Tuning a minibinder against a sigma-70 factor

The target is an RNA polymerase sigma-70 factor from Bacteroidota, or possibly one domain of it: MYLSSEDHFKSFYIECFPSVRTYIWAKCGNAQLAEDLAQEAFIRLWDNKNKVEACKAKSFVFKVSNNLFLDYIRHTKVVQSYSLSEIKHQNDLDPQFILDLKEFQKKIDLILESMPEKAREVFLLNRMDKLTYNQIADVLGMSVKTVEKRMQKALEIFSKLKVNP

The starting binder has 79 residues: MSSSFFSGEDLITFIEQMAELREELIEELDNAPNGEYSERELKMLKQEIEFQADVVELMPSPESERLIAELYELLDRLQ

The site is mostly helical. Target residues L101, F104, I108, L112, F123, M128 and F158 offer hydrophobic surface, accompanied by charged residues such as D109, R120, R127, K130 and K162. The binder meets them with an N-terminal loop and two helices. All structures and effects here come from a prediction model rather than measurement, and real binding may differ.

The first design changes S to F at position 7, F to V at position 14 and Q to I at position 47. The binder's loop residue S7 rests on target L84, F14 in the first helix contacts F104, I108, R127 and M128, and Q47 in the second lies against L155. Together, the mutations are expected to hurt. The binder shifts, and although I47 contacts Q152 and L155, F7 only grazes Q105 and V14 hardly reaches R127 and M128. Losing the large ring at position 14 is a plausible cause, though it is not tested alone.

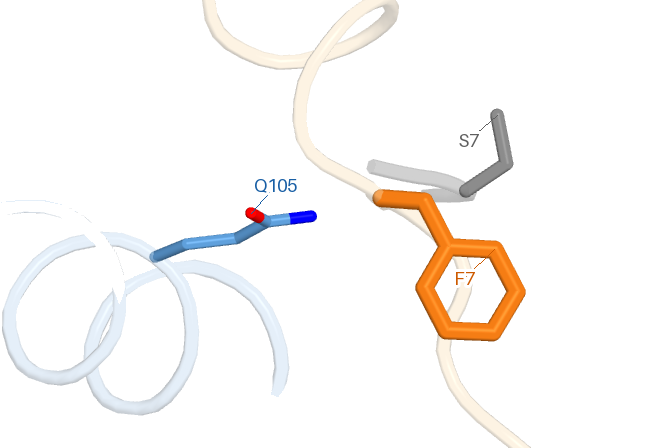
S to F at binder position 7 near target Q105, with the old binder overlaid on the new pose, the old side chain gray, the new one orange and target residues blue. Throughout, dashed lines are the polar contacts of just the one model drawn; the discussion ignores those that don't recur across predictions.

Again from the starting binder, I becomes K at position 15, where the first helix touches target F104. Predicted affinity is about the same, and the mutation is not kept. Lysine finds no steady partner, but new contacts elsewhere, including binder F14 with target F123, may compensate.

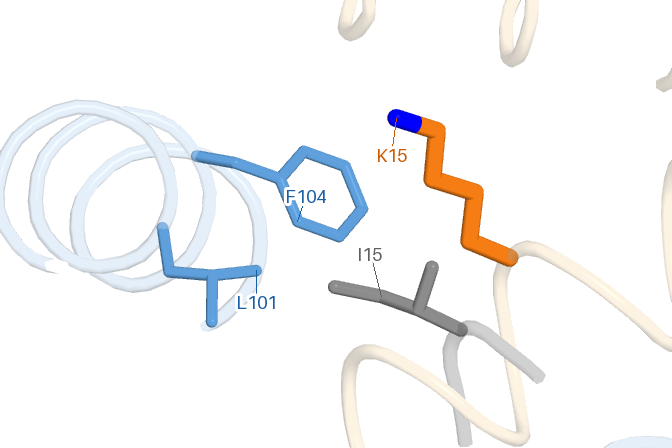
I to K at binder position 15, with target L101 and F104.

Another design combines F to M at position 5, E to G at position 9 and T to V at position 13. In the loop, F5 lies against target D109, L112, E113 and R120, and E9 brushes Q90, while T13 in the first helix touches M128. This set is expected to enhance affinity and becomes the best design so far. M5 retains L112, R120 and a backbone hydrogen bond to D109, and also reaches target W25 and Y82. G9 has no lasting contact, and V13 just skims M128. Flexible methionine and glycine may let the loop settle better, but no single mutation can take the credit.

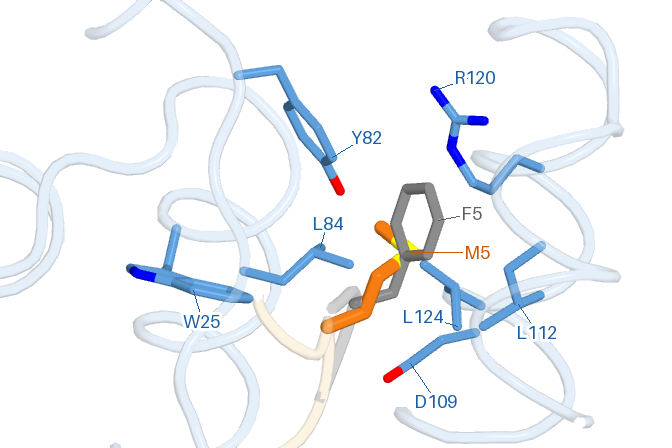
F to M at binder position 5, with target W25, Y82, D109, L112 and R120.

On that background, S becomes H at position 4 and F becomes Y at position 6. S4 hydrogen-bonds to target Q105 and D109, and F6 nestles among I108, L112, L124 and M128. The pair is expected to reduce affinity and is dropped. Histidine holds no steady contact, while tyrosine keeps M128 and a backbone bond to Q105 but trades the other hydrophobic partners for T22. Either the lost serine bonds or a hydroxyl ill suited to this greasy patch could be responsible.

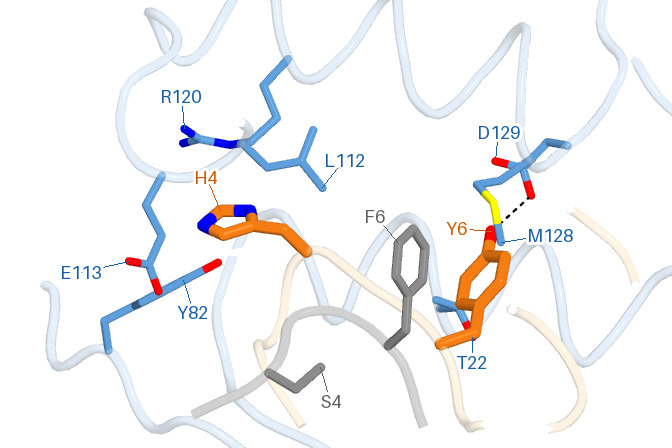
S to H at binder position 4 and F to Y at position 6, with target T22, L112 and M128.

Next, I becomes L at position 12, a first-helix residue resting on target L101. Little change in affinity is expected, so isoleucine stays. Leucine keeps L101 and adds Q90 and F97, suggesting that either hydrophobic shape serves here.

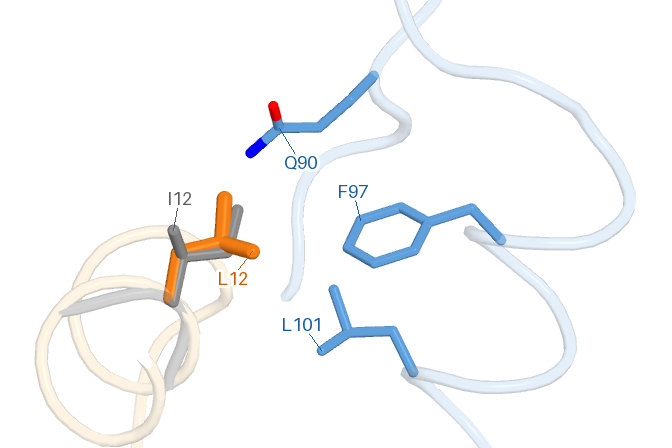
I to L at binder position 12, with target Q90, F97 and L101.

Changing S to G at position 4 removes the side chain from the residue that bonds to target Q105 and D109. This is expected to hurt, and serine is retained. Glycine only brushes target W25, S83, L84 and S85, and binder M5 loses its backbone bond to D109. Serine probably helps hold the neighboring stretch of loop in place.

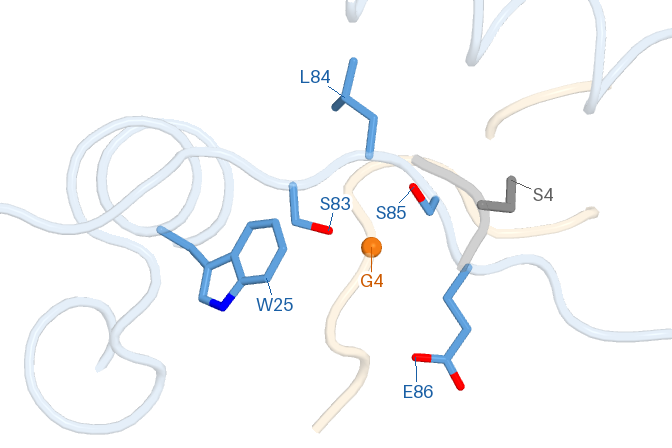
S to G at binder position 4, with the old binder overlaid on the new pose and target W25, S83, L84 and S85.

The next design changes M to Y at position 5 and L to I at position 11. M5 touches target W25, Y82, L112 and R120, while L11 in the first helix meets L101, F104 and Q105. The combination is expected to help, making it the best design so far. Y5 keeps the backbone bond to D109, lies against D109, L112, R120 and L124, and hydrogen-bonds to E113 and R120. I11 retains F104 and Q105. A ring with a polar tip seems suited to the partly charged patch around position 5, though isoleucine may also contribute.

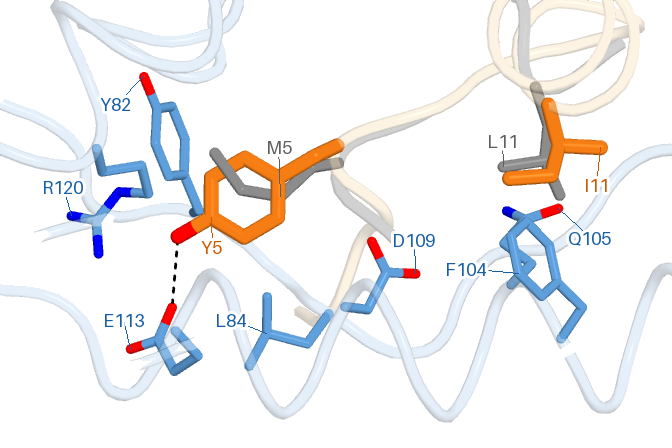
M to Y at binder position 5 and L to I at position 11, with target F104, Q105, D109, E113 and R120.

From there, Y becomes F at position 5, D becomes N at position 10 and M becomes N at position 44. Y5 bonds to target E113 and R120, D10 in the first helix touches M128, and M44 in the second contacts Y133 and E148. Affinity is expected to hold roughly level, and the set is not adopted. F5 fills much the same spot without those hydrogen bonds, N10 stays on M128, and N44 bonds to E148 and Q152. The tyrosine hydroxyl may be dispensable, or the new bonds may offset its loss.

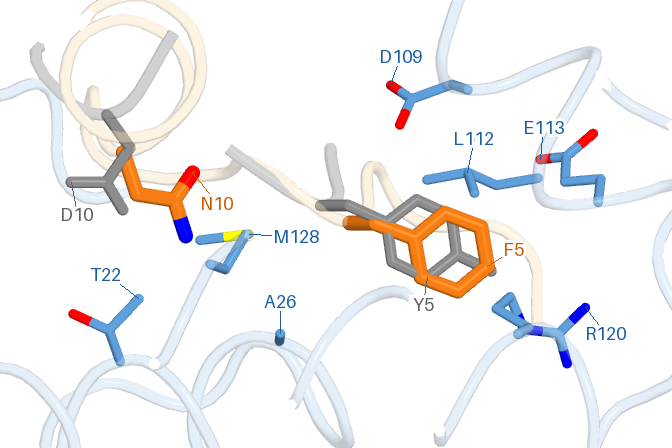
Y to F at binder position 5 and D to N at position 10, with target D109, L112, E113, R120 and M128.

In the second helix, K becomes R at position 43, which only grazes target Q152. The expected effect is neutral, so lysine remains. Arginine makes the same glancing contact with the same charge, which probably explains the indifference.

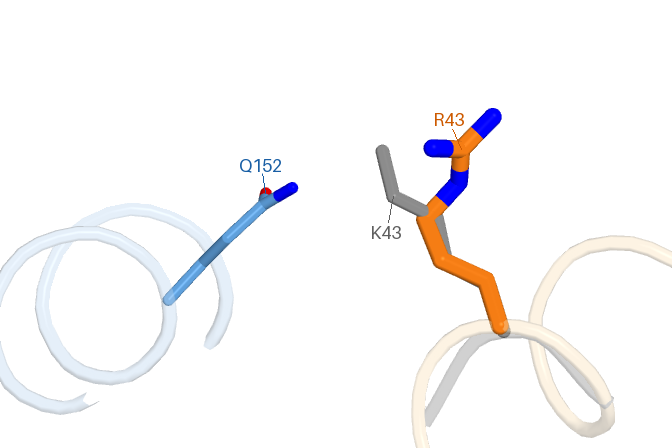
K to R at binder position 43, beside target Q152.

Back in the loop, Y becomes N at position 5, replacing the ring that lies on target D109, L112, R120 and L124. The mutation is expected to reduce affinity and is discarded. Asparagine loses those partners and the backbone bond to D109, merely skimming L84, S85 and I87 as the binder shifts. Since phenylalanine, methionine and tyrosine all occupy the patch, the position seems to need a large, mostly nonpolar side chain.

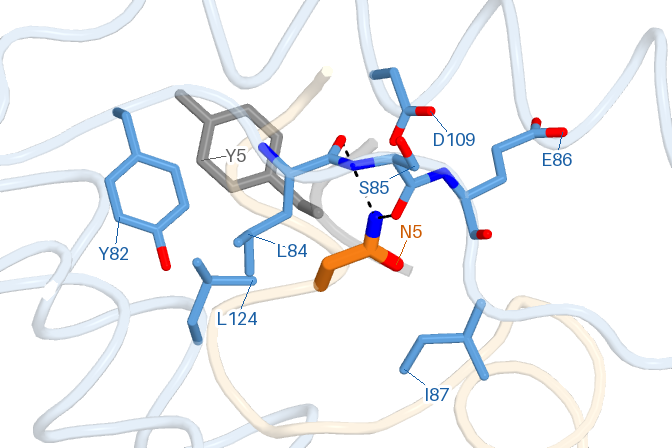
Y to N at binder position 5, with target L84, S85, I87, D109 and L124.

Another design changes Q to N at position 17 in the first helix. Glutamine rests on target K130 and hydrogen-bonds to the backbone of M128. The swap is expected to enhance affinity and gives the best design so far. Asparagine keeps both interactions and adds a bond to the backbone of R127. Binder V13 and F14 gain contact with M128 and R127 respectively, although Y5 lets go of L124. The shorter side chain may position its amide better and let the helix sit closer.

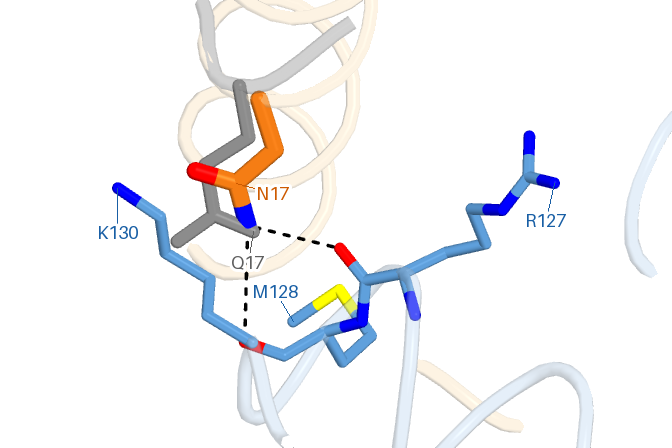
Q to N at binder position 17, with target R127, M128 and K130.

With N17 in place, S becomes G at position 7, a loop residue that now has no steady target partner. Predicted affinity is essentially unchanged, and serine stays. Glycine just brushes target S85, so there appears to be little to gain or lose.

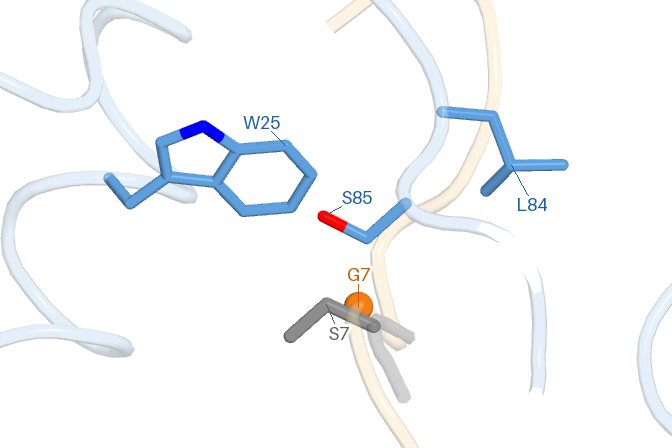
S to G at binder position 7, with target W25, L84 and S85.

The next design pairs S to G at position 4 with S to T at position 7. Only the former serine has steady partners, target Q105 and D109. The pair is expected to hurt and is set aside. G4 grazes target Y82, T7 makes only faint contacts, and binder Y5 loses its packing against D109 and its bond to R120. As with glycine alone at position 4, a loosened loop is the likely cause.

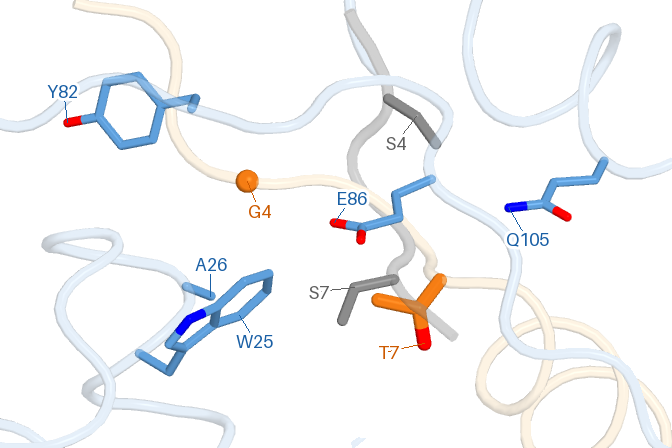
S to G at binder position 4 and S to T at position 7, with the old binder overlaid on the new pose and target Y82, E86 and Q105.

In the second helix, F becomes L at position 51 and E becomes W at position 57. F51 sits among target F123, R127, L155 and F158, and E57 forms a salt bridge with K162. These mutations are expected to reduce affinity sharply, and neither is kept. Leucine retains the hydrophobic partners but misses R127, while tryptophan leans on K162 without pairing with its charge. Binder Q47 also loses a bond to the backbone of target Q152. Poorer filling and the missing salt bridge could both matter.

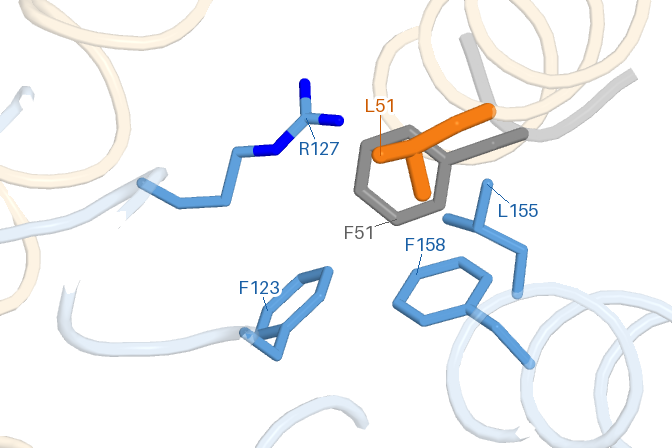
F to L at binder position 51, with target F123, R127, L155 and F158.

A further design changes S to G at position 4, P to G at position 33 and S to D at position 61. All are in loops, and only S4 steadily engages the target, at Q105 and D109. The set is expected to hurt badly. G4 scarcely reaches D109, while G33 and D61 still have no steady partners. Binder Y5, F14 and M18 lose packing against target D109, F104 and R127 respectively. Contacts do not readily explain why the drop exceeds that from G4 alone, though replacing a rigid proline with glycine might loosen the binder's fold.

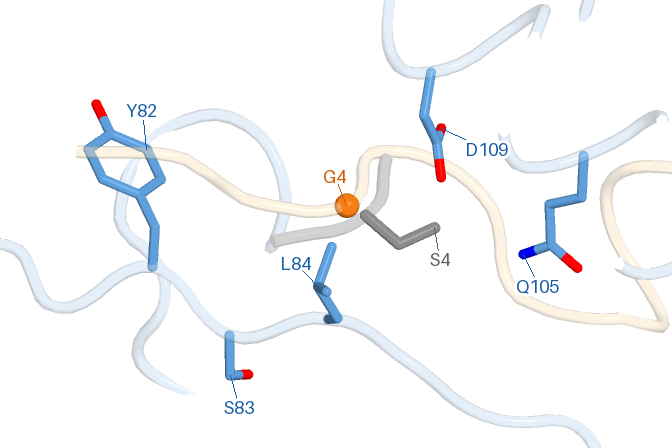
S to G at binder position 4, with target Y82, Q105 and D109.

The best design overall carries Y5, G9, I11, V13 and N17, which together are expected to enhance affinity greatly over the start: MSSSYFSGGDIIVFIENMAELREELIEELDNAPNGEYSERELKMLKQEIEFQADVVELMPSPESERLIAELYELLDRLQ

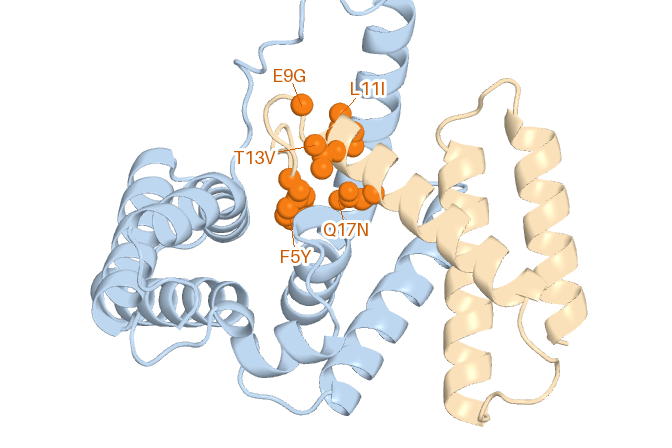
The final complex, with the target pale blue, the binder pale orange and side chains that differ from the start as orange spheres.

For this target, the predictions favor a well-anchored N-terminal loop. That means serine at binder position 4 to bond with target Q105 and D109, a bulky residue such as tyrosine at position 5 against L112 and R120, and probably phenylalanine at position 6. In the helices, they favor asparagine at position 17 to meet the backbone of target R127 and M128. The best design also keeps aromatic rings at positions 14 and 51, hydrophobic residues at 11, 58 and 59 around target F104, and acids at 20, 48, 54 and 57 facing K130, R127 and K162, although their individual contributions are not isolated. The predictions argue against glycine at position 4 and a small polar residue at position 5 and, less certainly, against shrinking those two helical rings or giving up the charge at position 57.